# Minibinder variants against ZipA

The target is cell division protein ZipA from a Xanthomonadales bacterium.

Target sequence: MGYEKIVTLFIHAKDGQQFDWYMINTAAEKVGLEFGKDNIFHRYNGFGDDKQLIFLVANMLKPGVFQPDLRTTGLVFIMTLPATMPALDMWDTMFPVGERMAELLGGKLTDENHHIFSRQRIASMREEMREFDHQHHS

Starting binder: MTERELRELLDYIEFKIELIQSLLDFVRDDGGSEEAKRIAAAAAEYYRESLARDIEEARRALEERR

Here is the predicted structure of the unmutated complex.
Amino acid sequence: MGYEKIVTLFIHAKDGQQFDWYMINTAAEKVGLEFGKDNIFHRYNGFGDDKQLIFLVANMLKPGVFQPDLRTTGLVFIMTLPATMPALDMWDTMFPVGERMAELLGGKLTDENHHIFSRQRIASMREEMREFDHQHHS
Amino acid sequence: MTERELRELLDYIEFKIELIQSLLDFVRDDGGSEEAKRIAAAAAEYYRESLARDIEEARRALEERR
């Protein structure tokens, strides 16, 4: 594979609730995500032809994309490493966006095991990213 | 492994199957950048490998209960 590590975050709707297109798009705009022609959201660093993709935000459920009449119970944030930016910088962009978007949607931000992020877990993730960067500075 | 732990493992397996299906639907969509599709495909493969390990763990747990 052309990657060594996948880092994901999930936003889950609370029991009995769903996110509709208007809710998702409004939250995404407020946190600086761009909706692409591929019908998912993208976060870039920089502008123009030199901008670099940091992470994607897709529908956690089929069909993986977003559509105006779609409702969903979850979003997935995905970044891959190595990338053109340091891992720590990418994590420090993705995680706060995830937190803010979950707040705007009234959902929960979790890891793949459905656990919310404690302060200690956040520090651990940042250290993991820092270690990845150290190992890949040659 | 307890029965509750096995049920939780099966729930994670179901979650990963659904997530993999979503990512692959995106990859197969006609629109989008090749970079985004490569990222989604990589995530799908990561979860496929994780799923395979979970299934083996579940199989072994069931064999131990006989």

All structures and binding outcomes here are computed predictions, not measurements.

## The Thr8 and Phe10 surface

The first variant has arginine in place of Tyr47, a helix 2 residue that lies against and hydrogen-bonds to the target's Thr8 and Glu112. The swap sharply decreases the binder's predicted affinity. No reliable complex emerges, suggesting that a charge complementary to Glu112 cannot substitute for the ring.

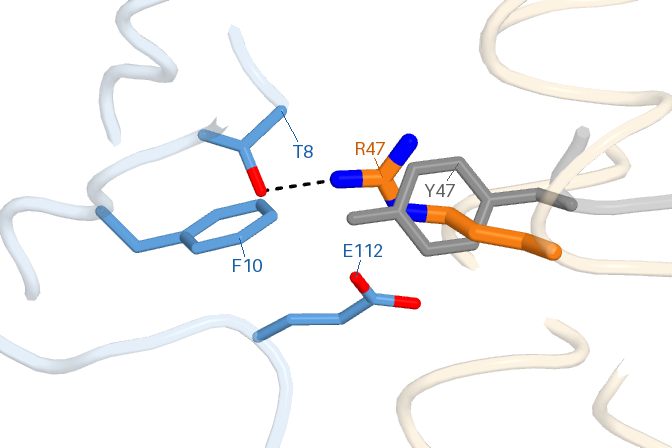
Arginine in place of Tyr47 near target Thr8, Phe10 and Glu112, with the old side chain gray, the new one orange and target residues blue. In every panel, a dashed line is a polar contact in that particular model; only those that persist from model to model count as bonds in the text.

Next, helix 1 takes threonine in place of Phe15 and isoleucine in place of Asp25. Phe15 touches the target's Phe10, His12, Met60 and His114, and Asp25 its Lys62 and Pro63. Under these swaps, predicted affinity moves downward. Ile25 keeps the old contacts, while Thr15 reaches only Met60. Losing the ring is the likelier cause, though neither swap is tested alone.

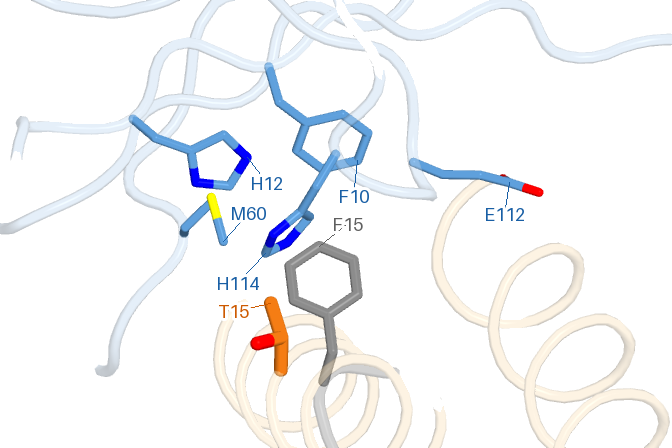
Threonine in place of Phe15, with target Phe10, His12, Met60 and His114.

Serine in place of Leu19 alters a helix 1 side chain resting on the target's Phe10 and Val76. Computationally, this variant binds far less favorably than the parent sequence. Its placement is uncertain, probably because a small polar residue leaves this hydrophobic patch uncovered.

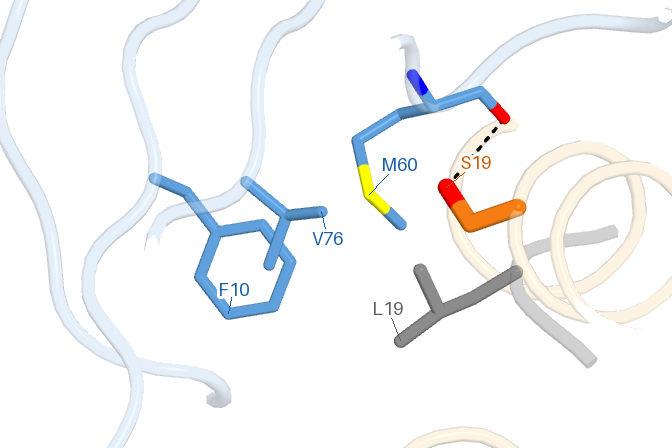
Serine in place of Leu19, with target Phe10, Met60 and Val76.

Phenylalanine in place of Leu19 presents a ring to the same patch. This swap greatly decreases predicted affinity. Phe19 still meets target Phe10 and Val76, but the binder's Ser22 loses its backbone hydrogen bonds to target Asn59 and Leu61 and bonds to Lys62. The extra bulk may displace the helix.

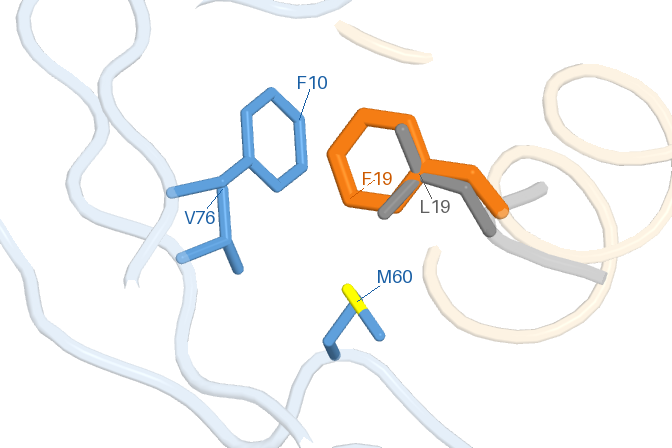
Phenylalanine in place of Leu19, with target Phe10, Met60 and Val76.

## The target loops and adjoining strands

One helix 1 variant carries glutamine in place of both Tyr12 and Ser22. Tyr12 touches the target's Asn113 and hydrogen-bonds to its backbone, while Ser22 bonds to the target backbone at Asn59, Met60, Leu61 and Gly64. Predicted affinity moves steeply downward. Gln12 stays on Asn113 and bonds to target His115, whereas Gln22 bonds only to the target's Lys62 backbone. Glutamine may be too long for position 22, but the effects are not separated.

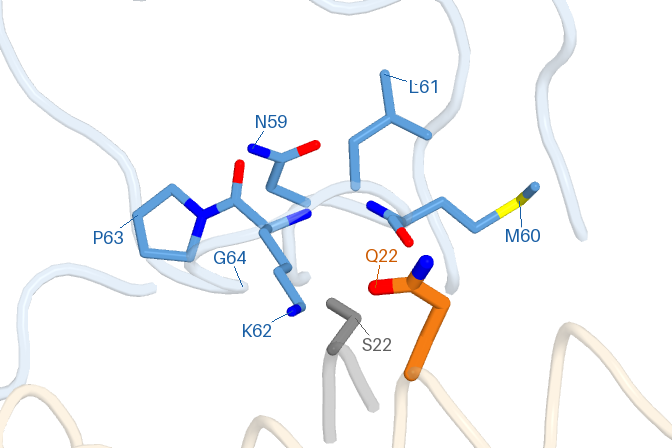
Glutamine in place of Ser22 beside the target loop from Asn59 to Gly64.

Serine in place of Asp25 shortens the side chain facing the target's Lys62 and Pro63. Computationally, the variant binds more favorably than the parent sequence and takes over that role. Ser25 touches only Pro63, while the binder's Leu19 gains target Met60 and its Tyr46 bonds to target Glu112. Those gains also accompanied the Thr15 and Ile25 pair, so they do not explain the result alone.

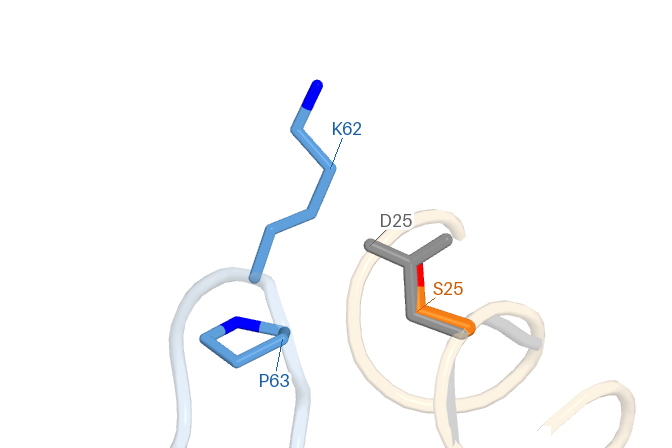
Serine in place of Asp25, with target Lys62 and Pro63.

The next variant has tyrosine in place of Phe26 and Glu35, and asparagine in place of Ala43 and Tyr46. On helix 1, Phe26 touches target Asp38, Ile40 and Val65. On helix 2, Glu35 meets target Leu53, Ala43 meets Ile78, and Tyr46 meets Ile6 and Glu112. Together the swaps strongly decrease predicted affinity. No dependable pose results; polar groups facing hydrophobic residues may contribute, but no single swap can be blamed.

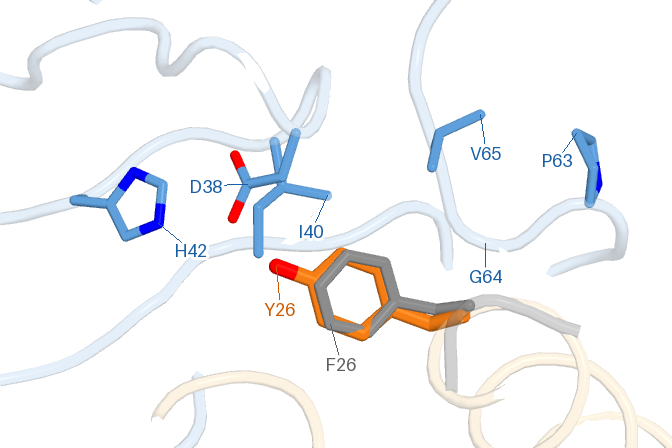
Tyrosine in place of Phe26, with the variant laid onto the earlier design's pose, near target Asp38, Ile40 and Val65.

The same sites then receive tryptophan in place of Phe26, aspartate in place of Glu35, leucine in place of Ala43 and glutamate in place of Tyr46. Modelled affinity moves far downward. The complex is again uncertain. Crowding at 26 or 43 is plausible, as is repulsion between Glu46 and the target's Glu112.

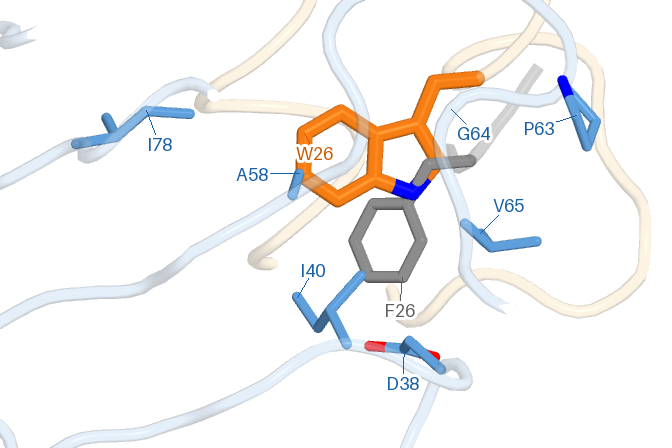
Tryptophan in place of Phe26, with target Asp38, Ile40, Val65 and Ile78.

Histidine in place of Tyr12 changes the ring beside the target's Asn113. Computationally, it binds comparably to the parent sequence, which is retained. His12 touches Asn113 without the backbone hydrogen bond, so that bond appears dispensable.

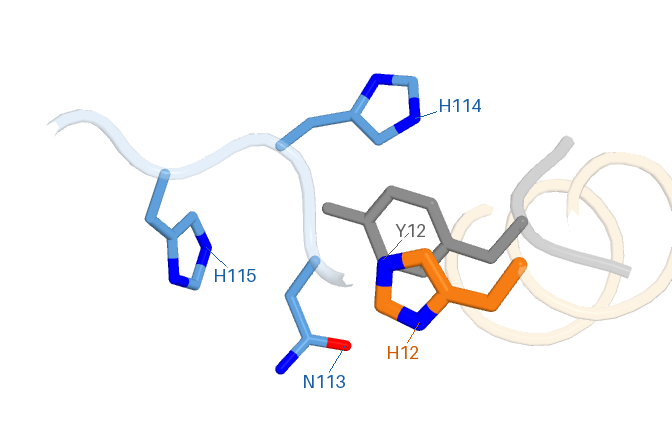
Histidine in place of Tyr12, with target Asn113, His114 and His115.

## The binder's connecting loop

Leucine in place of Gly32 adds bulk to the loop between the helices, where glycine only grazes the target's Asp38. The swap markedly decreases predicted affinity. No credible pose is found, perhaps because leucine crowds the target or strains the turn.

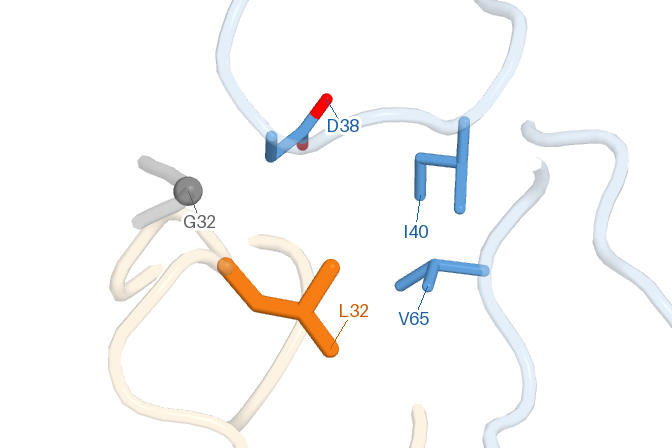
Leucine in place of Gly32, with target Asp38, Ile40 and Val65.

The neighboring swap is histidine in place of Gly31, which also just brushes target Asp38. Predicted affinity hardly moves, and the parent sequence stays. His31 only skims the target's Lys37 and Asp38, suggesting a peripheral site with room to spare.

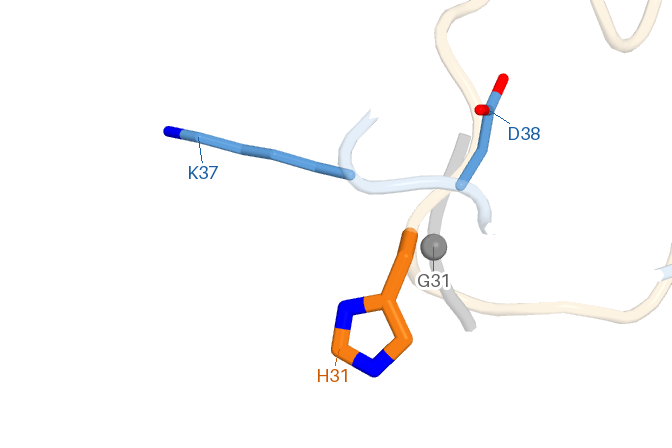
Histidine in place of Gly31, with target Lys37 and Asp38.

Asparagine in place of Gly32, near target Asp38, is paired with lysine in place of Tyr47, on target Thr8 and Glu112. Computationally, the variant binds much less favorably than the parent sequence. It has no reliable pose. The result echoes both Leu32 and Arg47, so either swap could be responsible.

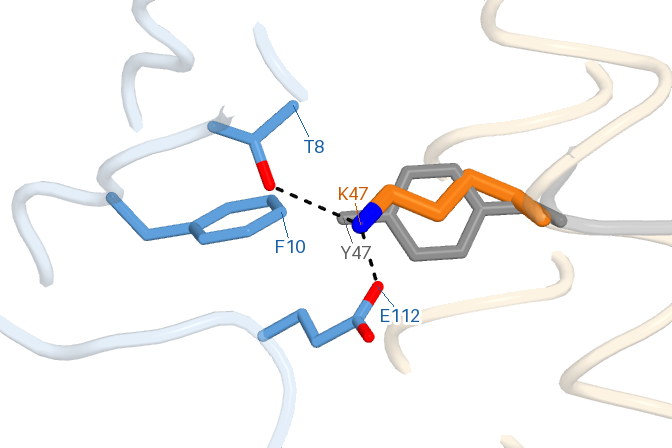
Lysine in place of Tyr47, with target Thr8, Phe10 and Glu112.

## The faces of both helices

Tyrosine in place of Phe15 adds a hydroxyl to the ring lying among the target's Phe10, His12, Met60 and His114. The swap decreases predicted affinity by a wide margin. All those contacts persist, so they do not explain the loss; the hydroxyl may be buried without a partner.

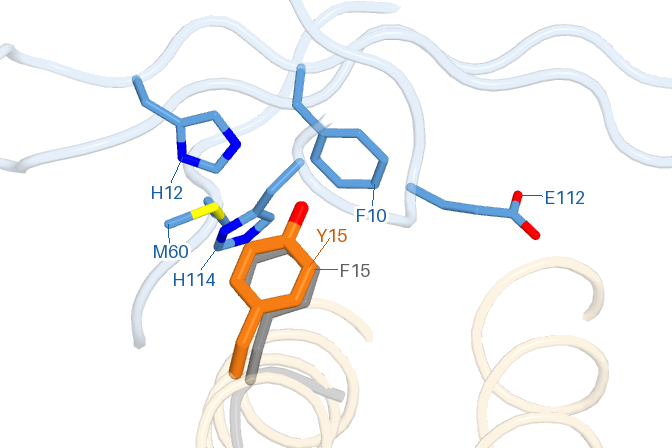
Tyrosine in place of Phe15, with target Phe10, His12, Met60 and His114.

Another variant combines isoleucine in place of Phe26, which touches target Asp38, Ile40 and Val65, with lysine in place of Tyr46, which touches target Ile6 and Glu112. Predicted affinity moves upward, and this becomes the parent sequence. Ile26 sits against target Ile40 and Gly64. Lys46 lies along Ile6, hydrogen-bonds to its backbone and forms a salt bridge with Glu112, while the binder's Ile39 gains target Tyr3. Compact packing and charge pairing may both help.

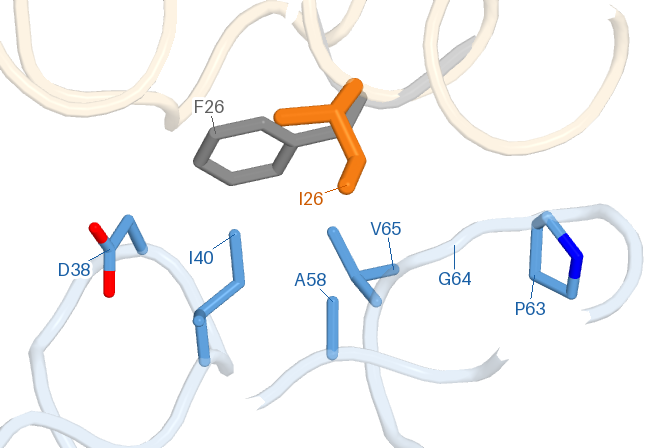
Isoleucine in place of Phe26, with target Asp38, Ile40, Gly64 and Val65.

The following variant has leucine in place of Tyr12, alanine in place of Ser22, serine in place of Gly32 and phenylalanine in place of Tyr47. On the target, the old residues respectively meet Asn113 and His114, Asn59 and Leu61, Asp38 (lightly), and Thr8 and Glu112. Computationally, it binds more favorably than the parent sequence and replaces it.

Leu12 keeps both target neighbors, Ala22 nestles against Met60 and Leu61, Ser32 brushes Asp38, Ile40 and Val65, and Phe47 adds Phe10 to its contacts. The hydrogen bonds from binder positions 12, 22 and 47 disappear, suggesting that nonpolar fit can replace them, although no swap can be credited individually.

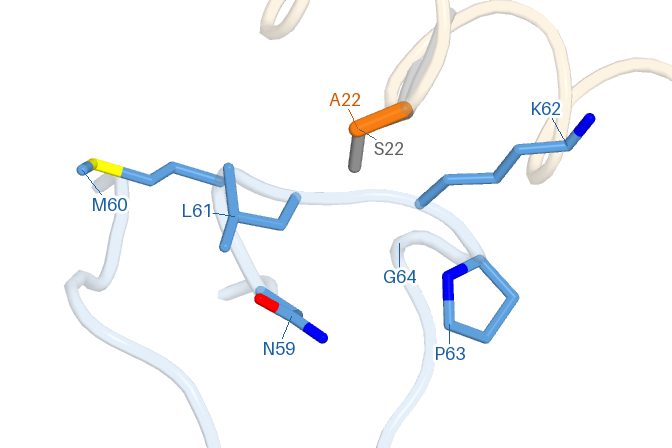
Alanine in place of Ser22 beside the target loop from Asn59 to Gly64.

Phenylalanine in place of Leu19 returns alongside helix 2 swaps: glutamate in place of Ala36, asparagine in place of Arg38 and glycine in place of Ala43. Leu19 covers target Phe10, Met60 and Val76, and Ala43 touches target Ile78. Ala36 grazes the target's Asp38, Ile40 and Leu56, and Arg38 its Tyr3. The swaps greatly decrease predicted affinity.

Phe19 keeps its contacts and Asn38 remains marginal. Glu36 bonds to target His42 but approaches the like-charged Asp38, Gly43 loses Ile78, and the binder's Lys46 loses its salt bridge. Phe19 was already unfavorable alone, and the other changes may compound its effect.

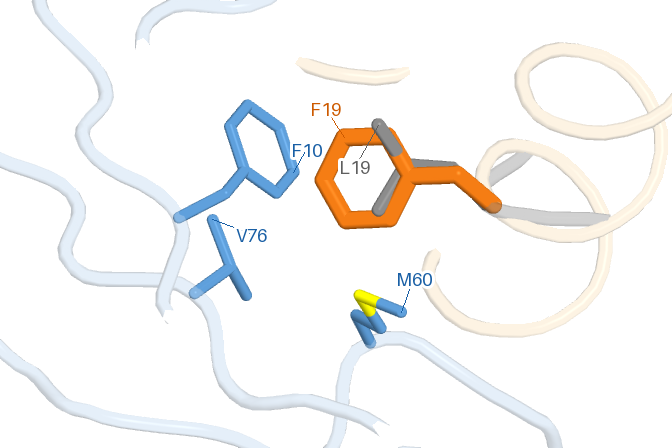
Phenylalanine in place of Leu19, with target Phe10, Met60 and Val76.

## What the target favors

The best design carries forward Leu12, Ala22, Ser25, Ile26, Ser32, Lys46 and Phe47. Its interface is modelled with confidence, and its predicted binding is far better than that of the starting binder.

Final sequence: MTERELRELLDLIEFKIELIQALLSIVRDDGSSEEAKRIAAAAAEKFRESLARDIEEARRALEERR

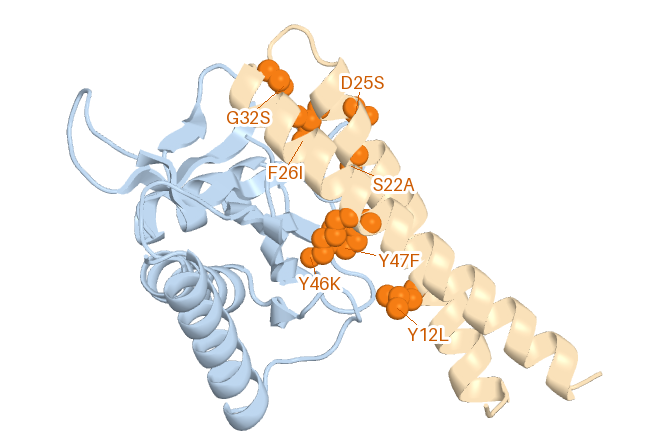
The final complex, with the target pale blue, the binder pale orange and side chains that differ from the start as orange spheres.

The predictions favor a closely fitted hydrophobic center: phenylalanine at binder position 15, leucine at 19 and an aromatic ring at 47, all around the target's Phe10. Binder Ile39 and Ala43 cover target Ile78, though neither is varied alone. Small residues suit positions 22, 25 and 32. Isoleucine at 26, against target Ile40, is favored jointly with lysine at 46, which pairs with target Glu112. Positions 12 and 31 appear more permissive.

The predictions argue against tyrosine at binder position 15, serine or phenylalanine at 19, leucine at 32 and a flexible positive side chain at 47. With less certainty, because they appear only in combinations, they also disfavor a long residue at 22 and acidic groups near the target's Asp38 or Glu112.